# Designing a minibinder for a ROXA-like winged helix domain

The target is a ROXA-like winged helix domain-containing protein from an unclassified Psychrobacter.

Target sequence, possibly one domain of the protein: MVSKRQYDALMPEETLGTDELVQALSEGALLQADYSNRLLYNKTGNGIVLYANGQRLDGLDDAAIAVLVRLADGEPLQYSDVKDIDTDDLSEWLENGWIWVNMTE

Starting minibinder: SPERELAVAVMRGVFEEFIRREGRKFTRREFYLLSLAVQLKLLKEYGVSASILNALAHEFVREFVLQ

Co-folded model of the target and the binder:
């Protein structure tokens, strides 16, 4: 039972942004691979190739590859584990459905 | 539990209002971002435990997101 006024108070007035993501991570929330968009990787002679939903992921730097490999292996990551990743990139991964944020106490 | 009932009422209310205003279910992006905002408020301002919030978010994504 949520009134229009309660809804408006809960919604940002502008587009949903990364502030909530940063706040959650700084308070101990964990990043995890999203089950629905199966994140996988192969080791090749030329390095690691990542896939999401069967699509090859290109343009990733070494820091992003390292993080996504850990997530693909099922490792939950803390904010300190992703400090080298631009928050805009983390938000894009969330928007793409590659990762999920789980709240912690 | 009263805590869980509160969280269900607030989260469902927010998500149902979105559906009413937009006339469609959430995309994955929309759900994750709005759900995170609601969960932060419930955690910080209403003291709802993270385990309840995580469980509810997983249940609600199945209900409200286009598949």

Every structure and binding outcome here is a computer prediction, and none has been measured in the lab.

## The binder's middle helix and its neighbours

Round 1 puts glutamate in place of Tyr32, in the binder's second helix, and the design is predicted to bind worse than the start. The swap trades an aromatic ring for a negative charge, which may be unwelcome near a target rich in acidic residues. Neither design settles into a reliable position on the target, though, so there are no contacts to check that idea against. The starting design remains the current lead.

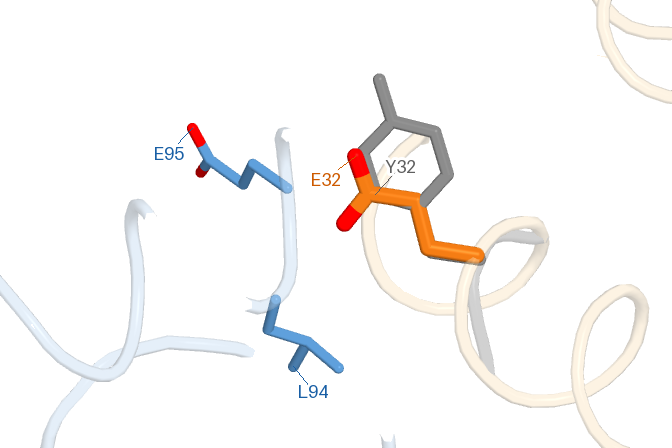
Glutamate (orange) in place of binder Tyr32 (gray), with target Leu94 and Glu95 (blue) and the old binder laid onto the new pose. These views use one predicted model apiece and draw its polar contacts as dashes; only those that persist from model to model count as bonds in the text.

Round 2 makes three swaps in the same helix: histidine in place of Arg29, glutamate in place of Leu33 and valine in place of Leu34. Computed binding goes down. Together they remove a positive charge, add a negative one and shrink the helix's hydrophobic surface. With the binder's placement still uncertain, the loss cannot be pinned on any one of them.

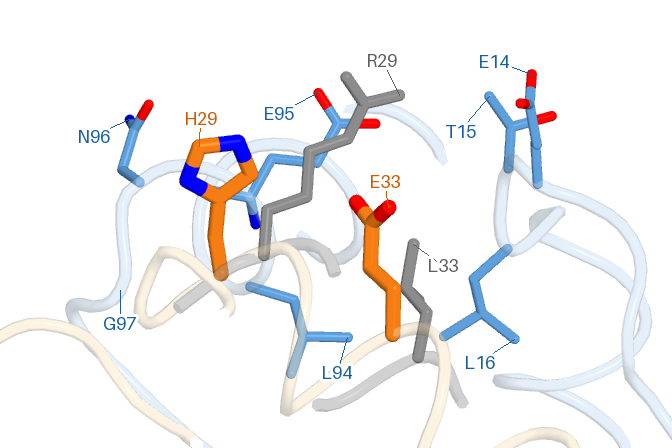
Histidine in place of binder Arg29 and glutamate in place of Leu33, with target residues including Leu16, Leu94 and Glu95.

In round 3, isoleucine in place of Val61, in the third helix, scores level with the current lead. Both side chains are branched and nonpolar, and the extra carbon does not give the binder a definite place to sit.

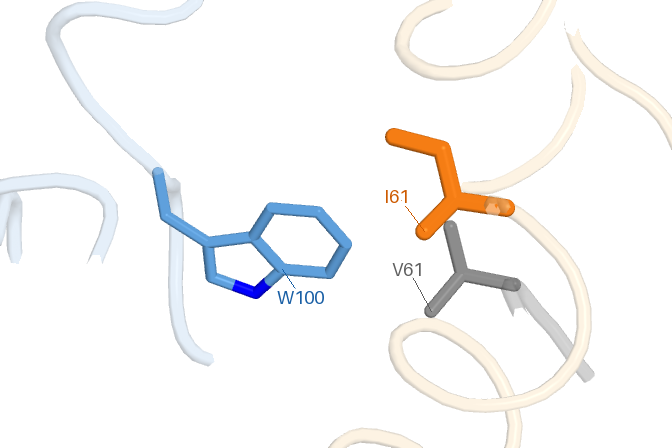
Isoleucine in place of binder Val61, with target Trp100.

Round 4 tries tryptophan in place of Glu17, in the first helix, and computed binding holds about steady. Going from an acid to a large aromatic ring is a big chemical change, but the docking is as unsettled as before.

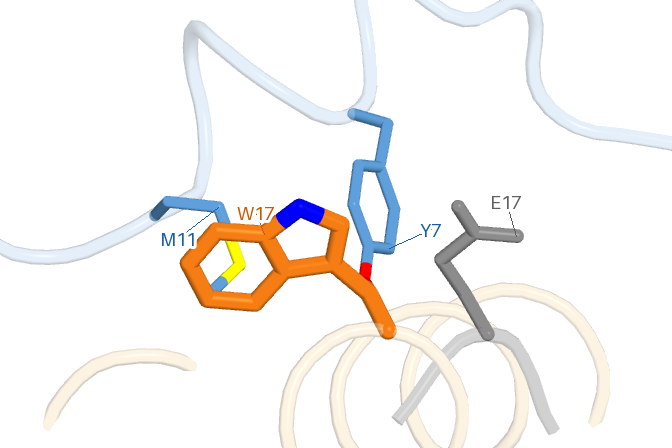
Tryptophan in place of binder Glu17, with target Tyr7 and Met11.

Phenylalanine in place of His58, back in the third helix, is predicted to bind about as well as the current lead in round 5. The swap keeps a flat ring and gives up its hydrogen-bonding nitrogens. Again, no dependable interface emerges.

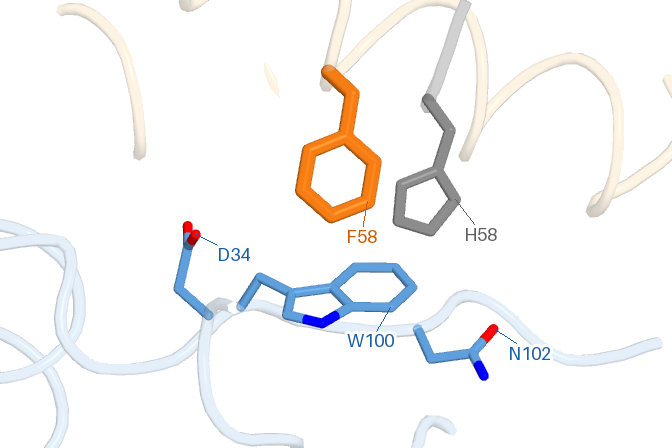
Phenylalanine in place of binder His58, with target Asp34, Trp100 and Asn102.

Round 6 puts histidine in place of Arg28, at the start of the second helix, and scores below the current lead. Histidine is shorter than arginine and mostly uncharged, so it may be a poorer partner for an acidic surface. That is a guess from chemistry alone, since neither design has contacts to rely on.

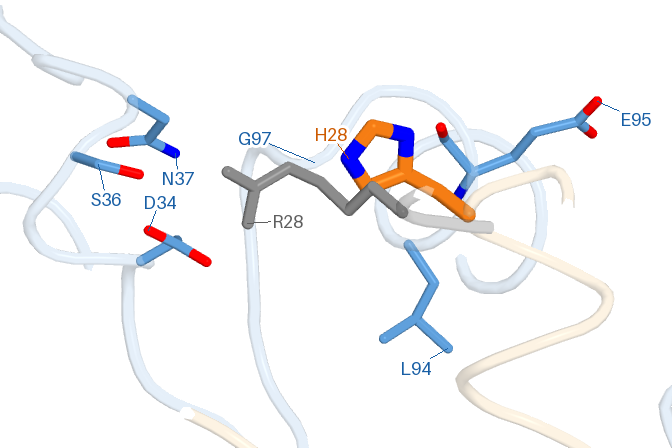
Histidine in place of binder Arg28, with target residues including Asp34, Asn37 and Glu95.

With tyrosine in place of Gln39 in round 7, computed binding goes down. A flexible amide in the second helix becomes a bulky ring, but the model is too unsure of the complex to show why that hurts.

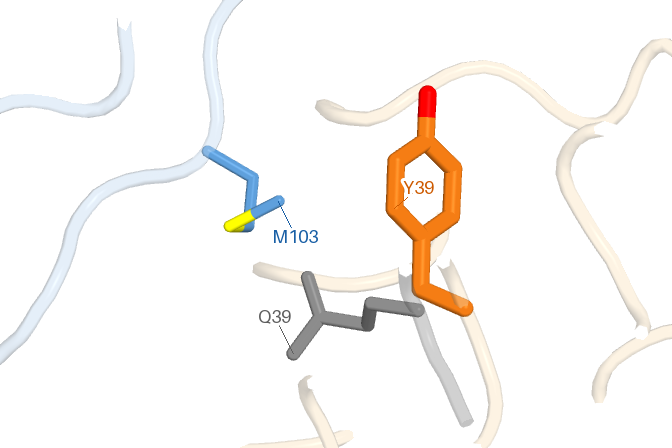
Tyrosine in place of binder Gln39, with target Met103.

Round 8 moves one residue along, with glutamate in place of Leu40, and is predicted to bind worse. As in round 1, a largely hydrophobic side chain gives way to an acid. Charge repulsion is a possible cause, though the binder still has no settled position.

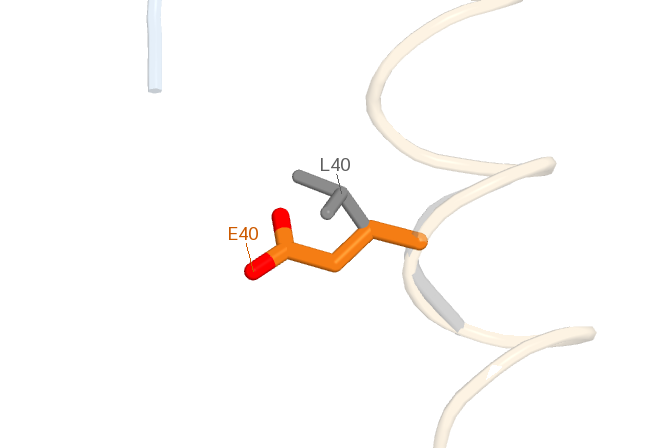
Glutamate in place of binder Leu40, with the old binder laid onto the new pose and no target residue close enough to draw.

Round 9 combines asparagine in place of Arg21, in the first helix, with asparagine in place of Leu40 and tyrosine in place of Lys41, in the second. It scores below the current lead. The binder loses positive charge and a leucine at once, and there is no trustworthy interface to help separate the effects. None of the swaps so far is carried forward.

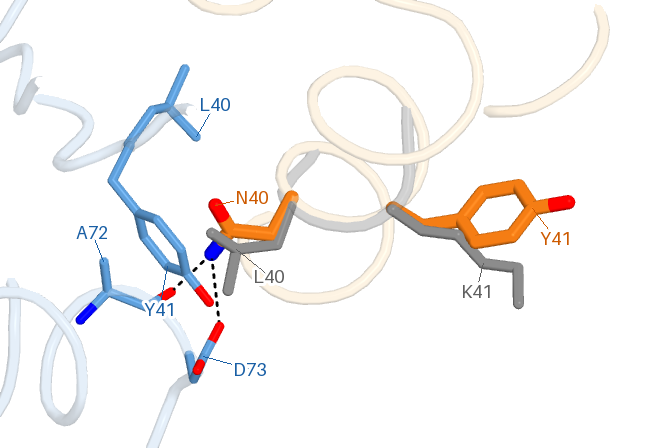
Asparagine in place of binder Leu40 and tyrosine in place of Lys41, with target Leu40, Tyr41, Ala72 and Asp73 and the old binder laid onto the new pose.

## Around the target's Trp100

Round 10 puts histidine in place of Val61, in the third helix, and the design is predicted to bind far better. The binder now takes up a well-defined position. Its His61 lies against the target's Tyr35 and Trp100 and forms a hydrogen bond with Tyr35.

Histidine offers a flat ring that can rest against aromatic neighbours, along with nitrogens that can donate or accept hydrogen bonds. Valine and the isoleucine of round 3 offer neither, which may be why they fail to anchor the binder. The His61 design becomes the current lead.

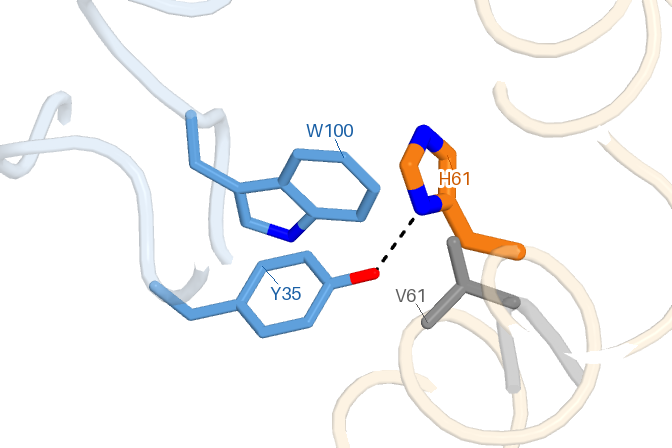
Histidine in place of binder Val61, with target Tyr35 and Trp100.

In round 11, glutamine in place of Tyr32, in the second helix, sends computed binding far up. The tyrosine hydrogen-bonds to the target's Ser91 and rests against Ser91, Leu94 and Glu95. Glutamine keeps the contact with Leu94, adds Trp100 and hydrogen-bonds to the backbone of the target's Ile99 and Val101.

An amide both donates and accepts hydrogen bonds, so it seems well suited to the backbone of this target strand. The glutamate of round 1 has nearly the same shape but is charged and can only accept, although it was tried in a binder without His61.

The surroundings shift too. Binder Thr27 and the backbone of Arg28 gain hydrogen bonds to target Glu95, and Arg28 also leans against it. Salt bridges from binder Arg28 to target Asp34 and from binder Arg29 to target Glu95 disappear, as does the contact of binder Leu36 with target Glu20. The new arrangement appears to more than repay those losses, and Gln32 joins the current lead.

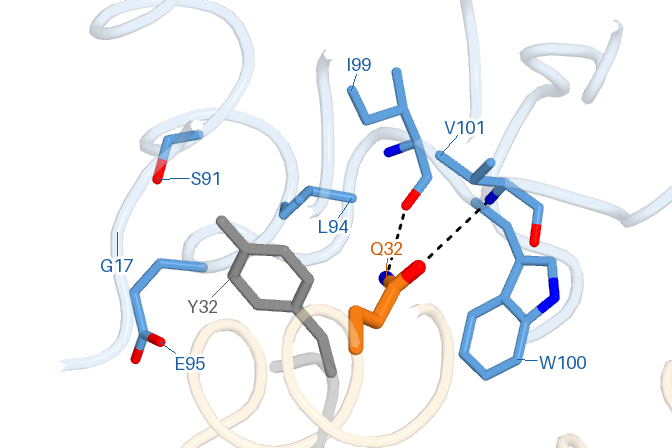
Glutamine in place of binder Tyr32, with target residues including Leu94, Ile99, Trp100 and Val101.

Round 12 tries leucine in place of Gln32 and leucine in place of Ala37, both in the second helix, plus arginine in place of Ala50 in the third. The design scores far below the current lead, and the model can no longer place it with confidence.

Leucine's side chain cannot make the hydrogen bonds that Gln32 makes to the target backbone. Binder Ala50 sits against the target's Met103, Thr104 and Glu105, with a backbone hydrogen bond to Glu105, and a long arginine may not fit there. Binder Ala37 only grazes target Glu20, but leucine needs more room. Any of the swaps could be responsible, and all are dropped.

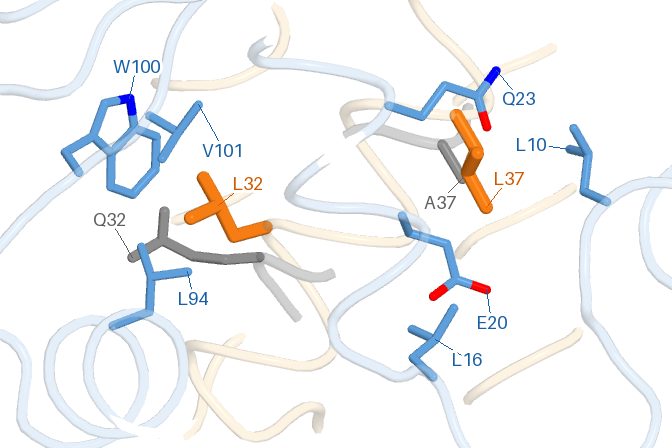
Leucine in place of binder Gln32 and of Ala37, with target residues including Glu20, Leu94, Trp100 and Val101.

## The target's N-terminal stretch and acidic patches

Methionine in place of Glu17, in the first helix, leaves computed binding about the same in round 13. Glutamate touches the target's Tyr7, while methionine touches both Tyr7 and Met11, a reasonable setting for a nonpolar side chain.

Nearby, binder Arg21 gains a hydrogen bond to the backbone of target Pro12 and escapes the like charge of target Lys4. It also loses a salt bridge with target Asp8 and its contact with Tyr7. The changes may simply cancel. Tryptophan made no difference here in round 4 either, and Glu17 stays.

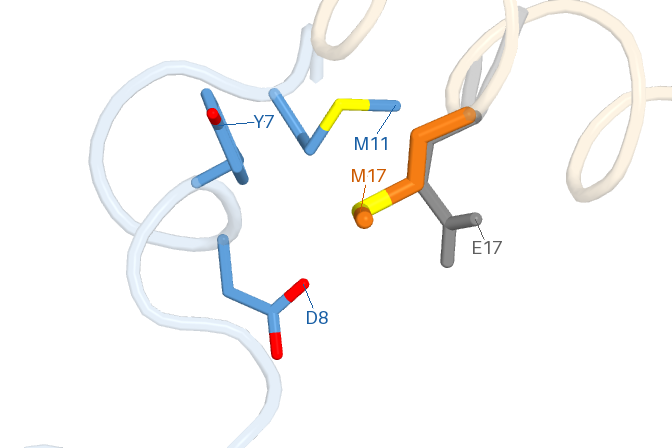
Methionine in place of binder Glu17, with target Tyr7, Asp8 and Met11.

Round 14 makes a swap in each helix: lysine in place of Glu22, arginine in place of Leu40 and arginine in place of His58. The design is predicted to bind better.

Binder Leu40 lies against the target's Gln23, Ala24, Glu27 and Met103. Arginine's long stem preserves the packing on Gln23, Ala24 and Met103, while its charged tip forms salt bridges with target Glu20 and Glu27. Those acidic neighbours would also fit the poorer results with glutamate and asparagine at this position, though both were tried before the binder had a settled position, and asparagine came with other swaps.

Binder Arg58 rests on target Tyr35 and Trp100 as the histidine does, trading a hydrogen bond to Trp100 for a salt bridge with target Asp34. Position 22 makes no lasting contact with either side chain, though lysine makes the binder more positive overall. Elsewhere, binder Arg21 leaves target Tyr7 and binder Leu34 leaves target Met11. Better charge matching is a plausible reason for the gain, but no single swap can claim it. All three go into the current lead.

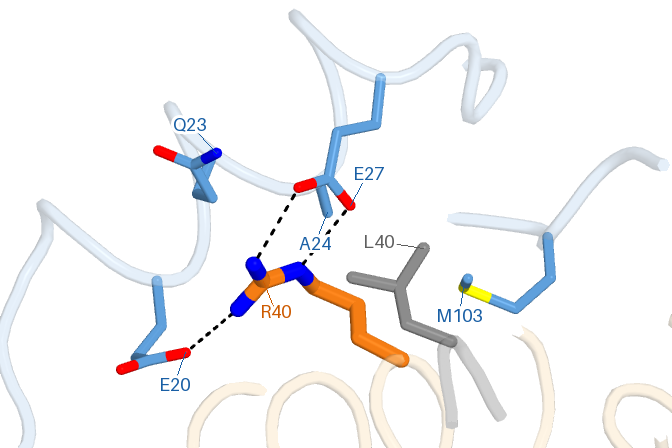
Arginine in place of binder Leu40, with target Glu20, Gln23, Ala24, Glu27 and Met103.

Round 15 puts phenylalanine in place of Gly13, in the first helix, and scores on a par with the current lead. Glycine hardly reaches the target's Tyr7, whereas phenylalanine packs against it. The added contact brings no predicted benefit, perhaps because it lies at the rim of the interface, and Gly13 is kept.

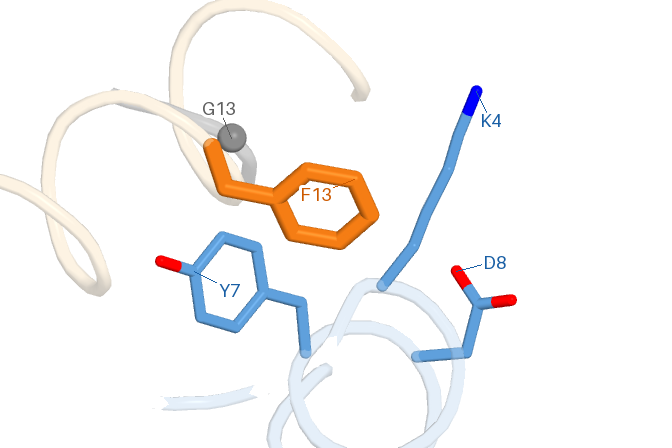
Phenylalanine in place of binder Gly13, with target Lys4, Tyr7 and Asp8.

In round 16, glutamate in place of Arg58, in the third helix, is predicted to bind about equally well. The salt bridge with target Asp34 goes, but glutamate still lies against target Tyr35 and Trp100, and a backbone hydrogen bond to Tyr35 appears. New packing forms between binder Val10 and target Val2, binder Phe31 and target Trp100, and binder Leu33 and target Leu21. Binder Arg28 loses a hydrogen bond to the backbone of target Glu95.

Since the charge can be reversed at no clear cost, the Asp34 salt bridge looks dispensable. That makes Arg40 a likelier source of the gain in round 14, without proving it. The current lead keeps Arg58.

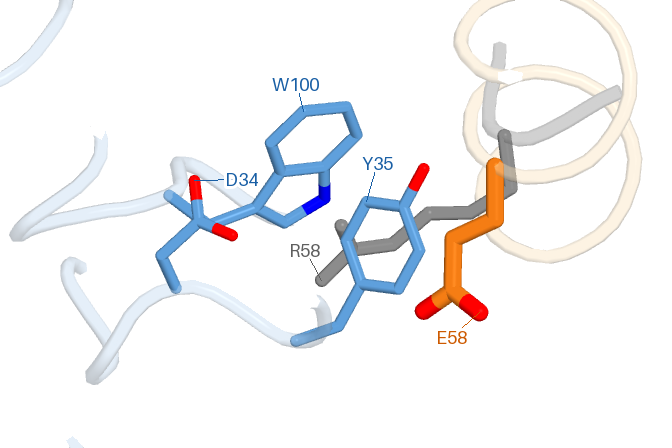
Glutamate in place of binder Arg58, with target Asp34, Tyr35 and Trp100.

Round 17 tries tryptophan in place of Arg62, one turn along the third helix, and computed binding is essentially unchanged. Arginine hydrogen-bonds to the target's Tyr35, while tryptophan finds no stable partner on the target. That hydrogen bond seems to contribute little, and the swap is not adopted.

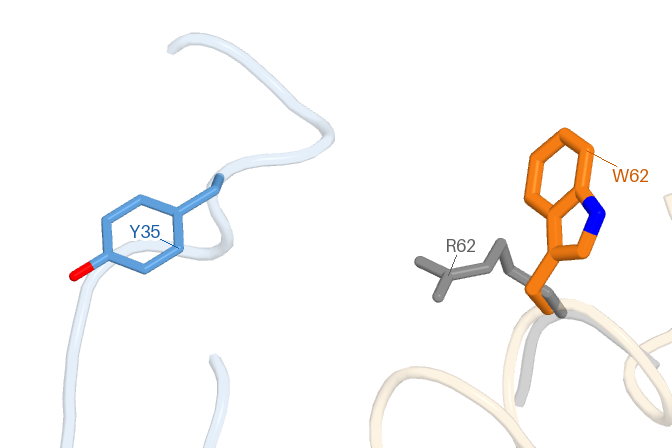
Tryptophan in place of binder Arg62, with target Tyr35.

## The interface as a whole

The best design is the one from round 14, which differs from the start by Lys22, Gln32, Arg40, Arg58 and His61. It is predicted to bind far better than the start, with a confidently modelled interface.

Final minibinder: SPERELAVAVMRGVFEEFIRRKGRKFTRREFQLLSLAVQRKLLKEYGVSASILNALAREFHREFVLQ

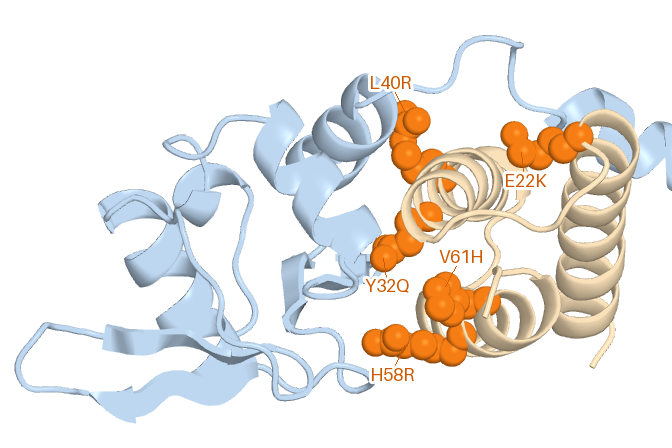
The final complex, with the target in pale blue, the binder in pale orange and the side chains that differ from the start as orange spheres.

The predictions most clearly favor two binder positions, each tested by a swap on its own. Position 61 does best with histidine, a polar ring beside target Trp100, where valine and isoleucine leave the binder unanchored. Its hydrogen bond to target Tyr35 is absent from the final model, so the ring packing may be the more durable feature. Position 32 does best with glutamine, whose neutral amide reaches the backbone of target Ile99 and Val101.

On less direct evidence, the predictions favor a long, positive side chain at binder position 40, facing target Glu20 and Glu27, with binder Lys44 also pairing with Glu27. Around these anchors, binder Thr27, Arg28 and Arg29 hold target Glu95. Binder Val10, Val14, Phe18, Leu33, Leu34 and Leu36 supply hydrophobic cover from target Tyr7 to Ala24, and binder Ala50 and Asn54 meet the target's C-terminal tail. Binder positions 13, 17, 58 and 62 tolerate the swaps tried but gain nothing from added aromatic bulk.

The predictions argue against glutamate at binder position 32 or 40, histidine at 28 and tyrosine at 39, although those results all come from designs with no settled position. They also argue strongly against replacing Gln32 with leucine while enlarging Ala37 and Ala50. What they favor is a binder that fits Trp100, hydrogen-bonds to the neighbouring strand backbone and offers positive charge to the target's acidic helix.